Designing a minibinder against Brassica juncea lactoylglutathione lyase

The starting design is a helical minibinder of 86 residues that lays its third helix against loops and strands of its target, lactoylglutathione lyase from Brassica juncea. All structures and binding outcomes here are computed, and none is measured.

The target sequence is: MASEAKESPANNPGLSTVRDEATKGYIMQQTMFRVKDPKASLDFYSRVLGMSLLKRLDFSEMKFSLYFLGYEDTSTAPTDPTERTVWTFGRPATIELTHNWGTESDPEFKGYHNGNSEPRGFGHIGVTVDDVHKACERFEQLGVEFVKKPHDGKMKNIAFIKDPDGYWIEIFDLKTIGTTAGNAA

The starting binder is: GEEEERKTAEAQALLRELTGYLARHSGSPSAPYMKKDLAEARSVFDRFLDARAAGDPEKAAELLERAINRLYAVYNNYTEKGQMLQ

This is the structural model for those sequences.
């Protein structure tokens, strides 16, 4: 058996144990990725992962676009551009794709670095699915590139897949994560 | 034409601005990466100048557009102003 994780001791140096009232309305709203080809990224996050496009912003003077994606029902979203922006920034757990124009068609642009090789940095986002094995079977049928399949390695029932830019996405389900993450009981 | 001249001037202005920015921020951890990306953008611009001198207007137009896009990407990726517009 692989080494199992243990729950950490209760004291965590540096942790504030009393939340400042000023933060009561804060949310984790977005993670930004730079992307080479937004057509490929939109296809992956919408068709493969089921996200919706919440807002697109074009900054033509500066030659870039922003795409906000998330798991939201856009039928309730405002149609007015200003109200739509306010609505979008109120949605939790979104992805912001940043596209500098031309990277998709420039034969000498080699793509963006991710932190899963040197130099190390940002690692991955996580997506909870209903059933990791069924989801990954579907991902394989769709041609998704894997870093780790859910049967491989020491951490069973967790997978890592790659988006079109090679960014890592951790895939897991709630019915097995309690056991997989080191018998946290 | 007049449009090409404006785009050429725009690219030259970006090159000057980014070169100055790099010099003023040469101690930044990102400076080596900015320097490399800026050099690549300059290389594309120089090839535009070569294509124009060789009388190849389709290649020159393509290279100028690519150079401008690369220069904006350097601005957006590395400068404080560009990053704050995100």
């Amino acid at each position: 058996m692989a080494s199992e994780a243990k729950e950490s001791p209760a004291n965590n140096p540096g942790l504030s144990t009393v939340r400042d009232e000023a933060t009561k309305g804060y949310i984790m709203q977005q993670t930004m990725f730079r992307v080479k080809d937004p057509k490929a990224s939109l296809d992956f996050y919408s068709r493969v992962l089921g996200m919706s496009l919440l807002k697109r912003l074009d900054f033509s003077e500066m030659k870039f676009s922003l795409y906000f994606l998330g798991y939201e029902d856009t039928s309730t979203a405002p149609t007015d551009p200003t109200e739509r922006t306010v609505w979008t920034f109120g949605r939790p757990a979104t992805i912001e794709l940043t596209h500098n124009w031309g990277t998709e068609s420039d034969p000498e642009f080699k793509g963006y670095h991710n932190g899963n090789s040197e130099p190390r940095g940002f690692g991955h986002i996580g997506v909870t699915v209903d059933d990791v094995h069924k989801a990954c079977e579907r991902f394989e049928q769709l041609g998704v590139e894997f870093v780790k399949k859910p049967h491989d390695g020491k951490m069973k029932n967790i997978a890592f897949i790659k988006d079109p830019d090679g960014y890592w996405i951790e895939i897991f389900d709630l019915k097995t994560i309690g056991t997989t993450a080191g018998n946290a009981a | 034409g007049e449009e090409e001249e404006r785009k050429t001037a725009e690219a030259q202005a970006l090159l000057r601005e980014l070169t100055g920015y790099l010099a003023r921020h040469s101690g930044s951890p990102s400076a080596p990466y900015m320097k490399k990306d800026l050099a690549e953008a300059r290389s594309v611009f120089d090839r535009f100048l070569d294509a124009r001198a060789a009388g190849d207007p389709e290649k020159a137009a393509e290279l100028l557009e690519r150079a401008i896009n690369r220069l904006y990407a350097v601005y957006n990726n590395y400068t404080e102003k560009g990053q704050m517009l995100q």

At one end of the interface, binder R47, R66 and R70 form salt bridges with an acidic target loop carrying D106 and E108. In the middle, binder N69 rests on target W101, Y72 on target M62 and K63, and Y75 on target M62. Farther along, binder N76 hydrogen-bonds to target N100 and the M62 backbone, and N77 to target R34 and N100. The binder's last residues, L85 and Q86, lie near target M62 and F64.

Does N69S+Y72I+A73L+N77Y hurt the binder's binding? Yes, it hurts predicted binding, and the starting design stays the parent. All four swaps sit in helix 3. Binder L73 reaches more of the target than alanine did, including F109 and Y112, but S69 only grazes target W101, and Y77 gives up the hydrogen bonds to target R34 and N100. Binder R66 also loses its salt bridge to target E108. The polar losses may outweigh the added packing, though no single swap can be blamed.

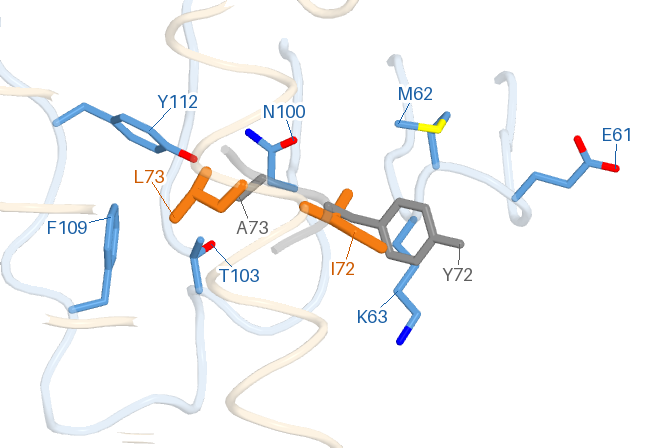
Y72I+A73L is shown near target M62, K63, N100, F109 and Y112, with old side chains gray, new ones orange and target residues blue. Dashes in these pictures mark polar contacts in a single prediction; a bond that most other predictions lack is treated as absent in the text.

Does Q86F improve binding to the target? No, it makes modelled binding worse and is dropped. The binder's terminal glutamine lies against target F64 and T98, whereas phenylalanine settles among target F59, F64 and L66. That looks like a good hydrophobic match, but binder R66 parts from target D106, and binder N69 from target W101. Fitting the ring may come at the expense of helix 3.

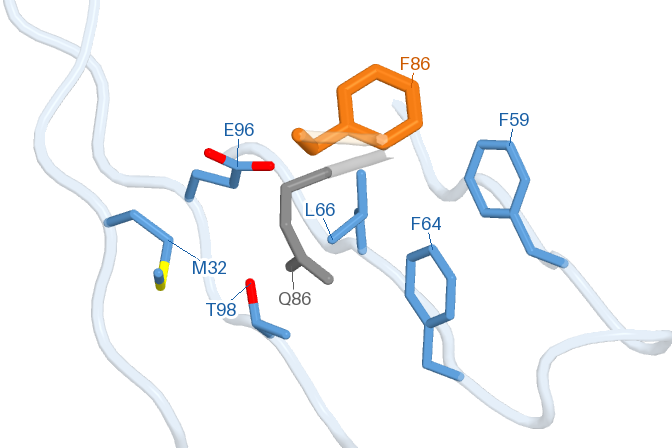
Q86F is shown with target F59, F64, L66 and T98.

How does Y75M look for binding? Promising: predicted binding improves, and this design becomes the parent. Both side chains meet target M62 from helix 3. With methionine there, binder N69 gains a hydrogen bond to target K63, while binder L85 leaves target M62. A slimmer, flexible side chain may let the helix settle more comfortably against this loop.

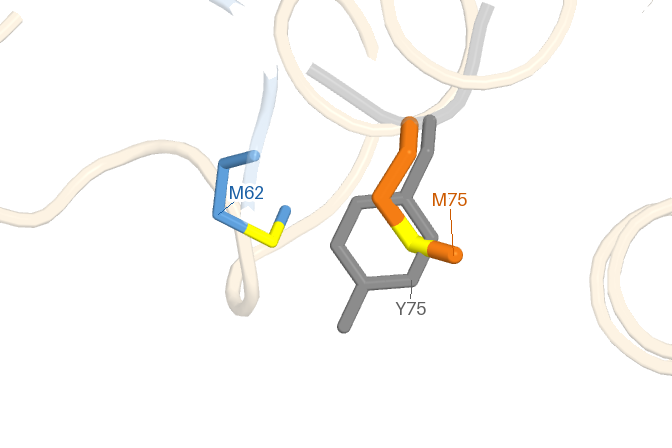
Y75M is shown beside target M62.

Is R66F a neutral change as far as binding goes? No, it is predicted to be very detrimental, so the parent keeps its arginine. The ring still touches target D106 and P107 from helix 3 but cannot form the salt bridge to target E108. A second bridge, from binder E65 to target K63, also disappears. This acidic loop seems to need a positive partner as well as a surface to lean on.

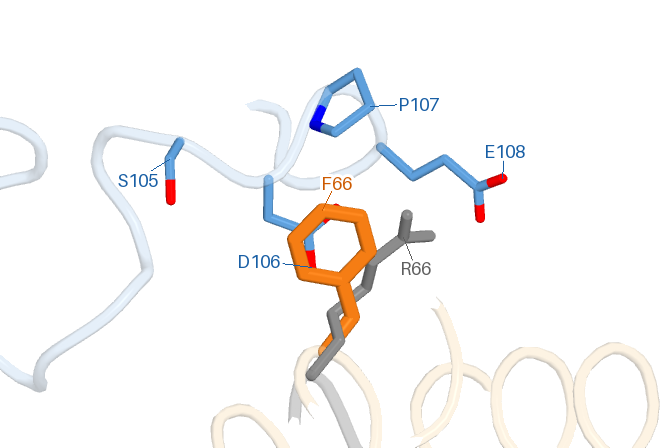
R66F is shown with target S105, D106, P107 and E108.

Does N69Q+Y72K+L85F hurt binding? Yes, it hurts computed binding badly, and the swaps are discarded. In the parent, binder N69 engages target K63 and W101, Y72 covers target M62 and K63, and L85 in helix 4 touches target F59. The new design cannot be placed reliably on the target, so its contacts are unknown. A lysine beside target K63 could be repelled, but any of the swaps might contribute.

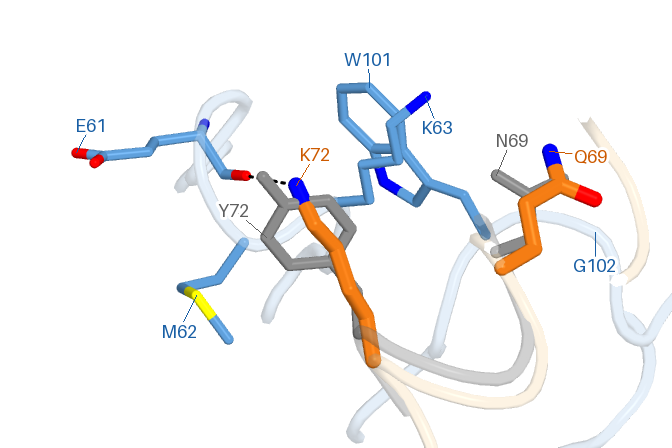
N69Q+Y72K is shown with target M62, K63 and W101.

Does Y72N improve binding to the target? No, it makes predicted binding much worse, and tyrosine stays. Asparagine still meets target M62 and K63, but binder N69 loses its hydrogen bond to target K63, and binder R66 slips off target D106. The broad ring probably covers the long methionine and lysine side chains in a way that a small amide cannot.

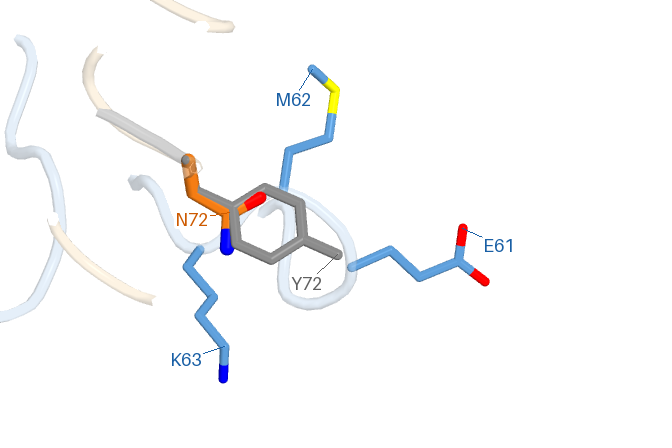
Y72N is shown with target E61, M62 and K63.

How does G20A+K35E+K36E+L85Q look for binding? Unremarkable, with modelled binding about the same, so the parent stands. The first three swaps, in helices 1 and 2, have no lasting contact with the target, while binder residue 85 moves from target F59 to F89. Binder E40 gains a salt bridge to target K110, and binder M84 meets target F59 and F64. Binder R66 and Q86 lose packing, however, so the changes may cancel.

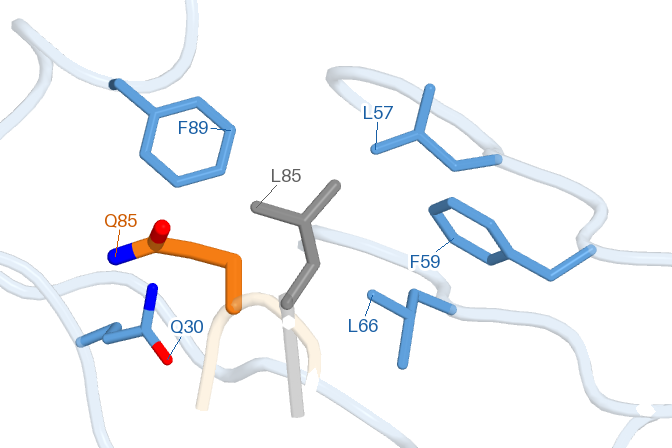
L85Q is shown with target L57, F59, L66 and F89.

Is S28L+V44I+N69Y neutral as far as binding goes? No, it is predicted to be beneficial, and all three swaps pass into the new parent. Binder Y69 lies against target K63 and W101, giving up asparagine's hydrogen bond to that lysine. In helix 2, binder I44 brushes target D106 as well as E108, while L28, in a binder loop, makes no persistent contact. Binder E65 and I68 both let go of target K63. These contacts do not reveal which swap brings the gain.

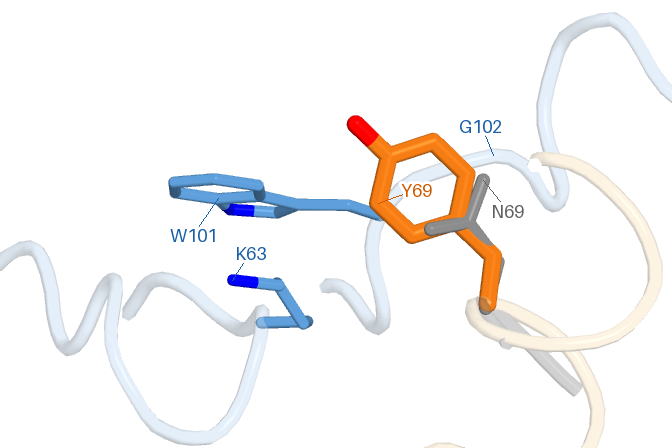
N69Y is shown with target K63, W101 and G102.

Does the reversal Y69N hurt binding? No, computed binding is essentially unchanged, and the parent keeps Y69. Asparagine holds on to target W101 but not K63, while binder I68 returns to target K63 and binder M75 to target M62. The tyrosine is therefore unlikely to explain the previous gain alone, which points toward S28L, V44I or both.

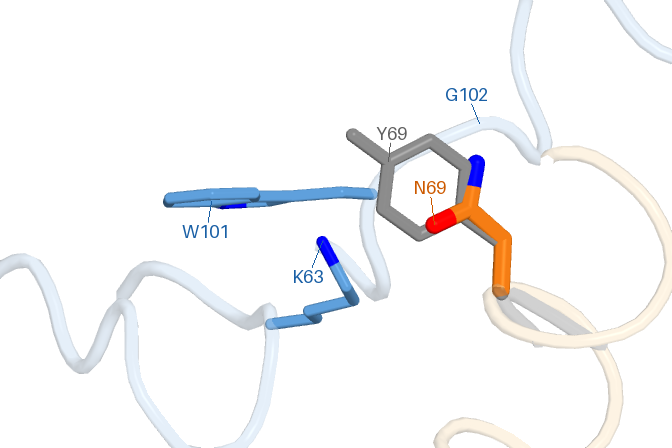
Y69N is shown with target K63, W101 and G102.

Does R70K+Y72F+A73S+N76Y improve binding to the target? No, it makes predicted binding far worse, and the parent is retained. No dependable arrangement of the complex emerges, so only the old helix 3 contacts offer clues. Binder R70 pairs with target D106, Y72 covers target M62 and K63, A73 sits against target N100, and N76 hydrogen-bonds to target N100 and the M62 backbone. A bulky tyrosine would plausibly disrupt that double link, but its effect cannot be separated from the others.

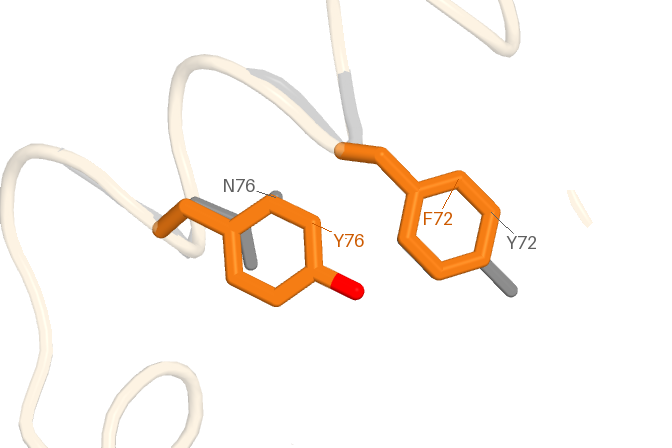
Y72F+N76Y is shown with the old binder laid onto the new pose and no target residue close enough to draw.

How does G27R+Q83L+L85Q look for binding? Unremarkable: predicted binding hardly moves, and the design is set aside. Binder position 27, in a loop, and position 83, in helix 4, have no regular target partner before or after. Binder Q85 keeps leucine's contacts with target M62 and F64 and adds F59, while binder Q86 leaves target F64. The tail appears to be exchanging contacts of similar worth.

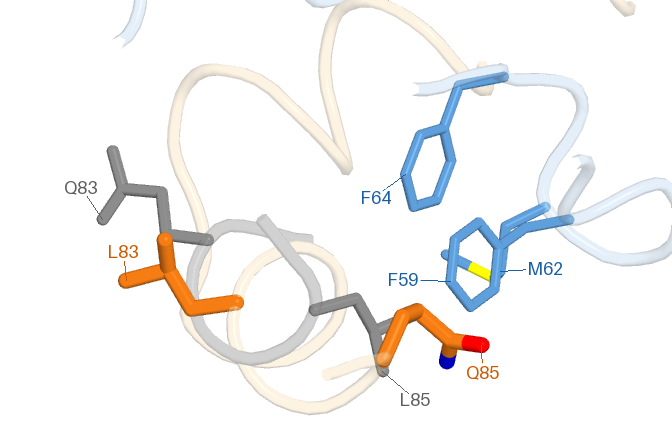
Q83L+L85Q is shown with target F59, M62 and F64.

Is G27R+A53S+E62K+Q83L a neutral change for binding? Not quite: it is slightly beneficial in the prediction, and this design becomes the parent. None of these binder positions, including 53 in helix 2 and 62 in helix 3, consistently touches the target, and the only contact change is that binder L85 leaves target F64. The contacts do not explain the gain, although extra positive charge might suit the target's acidic loop from a distance.

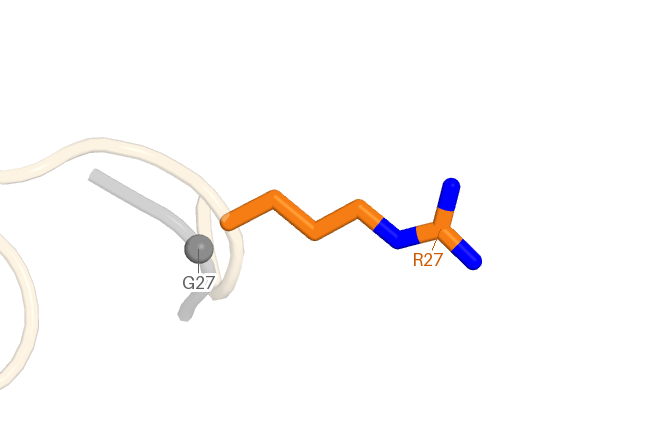
G27R is shown with no target residue near enough to draw.

Does L85Q on its own hurt binding? No, modelled binding is essentially unchanged, and leucine stays. In this parent, binder L85 has no settled place on the target, whereas glutamine reaches target F64 and T98. Those added contacts bring no clear benefit, suggesting that this position contributes little.

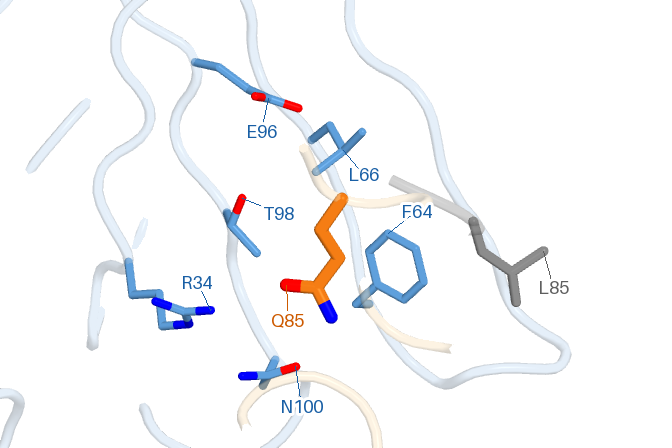
L85Q is shown near target R34, F64, T98 and N100, with the old binder laid onto the new pose.

Does S26P+I44V+K59E+Y69L improve binding to the target? No, it is predicted to be roughly neutral and is not carried forward. Binder L69 keeps the contacts with target K63 and W101 but loses G102, and binder V44 just skims target E108. Binder P26, in a loop, and E59, in helix 3, lie outside the interface. Binder R66 trades its salt bridge with target D106 for simple packing, while R70 gains a hydrogen bond to the target E108 backbone, which may compensate.

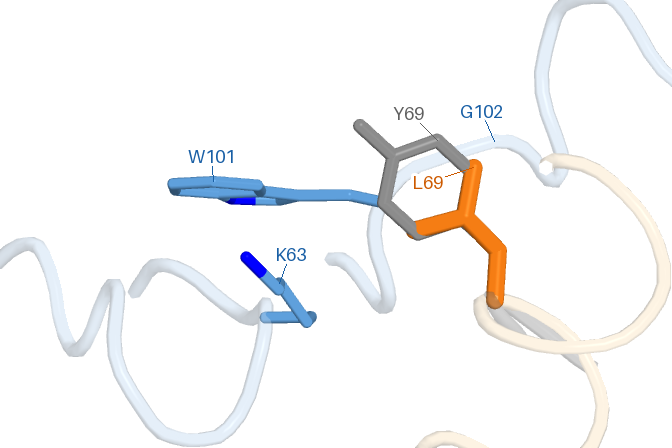
Y69L is shown with target K63, W101 and G102.

The best design overall carries G27R+S28L+V44I+A53S+E62K+N69Y+Y75M+Q83L. It is predicted to bind far better than the start, with a confidently modelled interface.

Its sequence is: GEEEERKTAEAQALLRELTGYLARHSRLPSAPYMKKDLAEARSIFDRFLDARSAGDPEKAAKLLERAIYRLYAVMNNYTEKGLMLQ

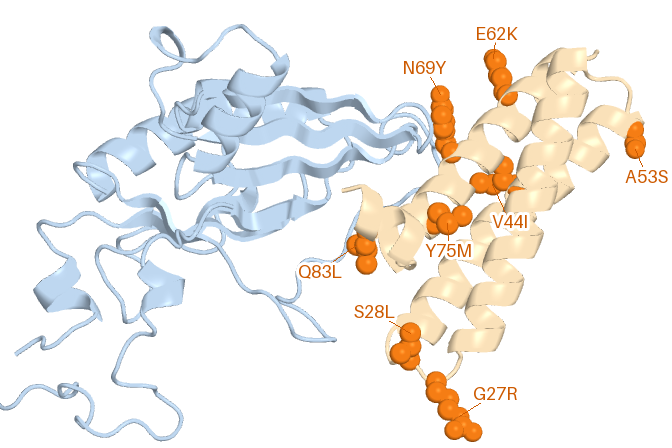
The whole final complex is shown with the target pale blue, the binder pale orange and the side chains that differ from the start as orange spheres.

For this target, the predictions favor an interface carried by helix 3. Binder arginines at 66 and 70, supported by R47 from helix 2, face target D106 and E108, and the evidence for positive charge is clearest at 66. Against the target's M62 and K63 loop, the favored binder residues are a broad tyrosine at 72 and a flexible methionine at 75. Binder asparagines at 76 and 77 supply hydrogen bonds around target N100 and R34, although their importance is inferred only from combined swaps. Binder position 69 accepts asparagine, tyrosine or leucine, and 85 accepts leucine or glutamine.

The predictions argue against an aromatic replacement for the binder's R66, a small polar residue at 72, phenylalanine at 86 and, less certainly, bulky rings at 76 or 77. They favor preserving the salt bridges, hydrogen bonds and central tyrosine over adding contacts at the binder's tail.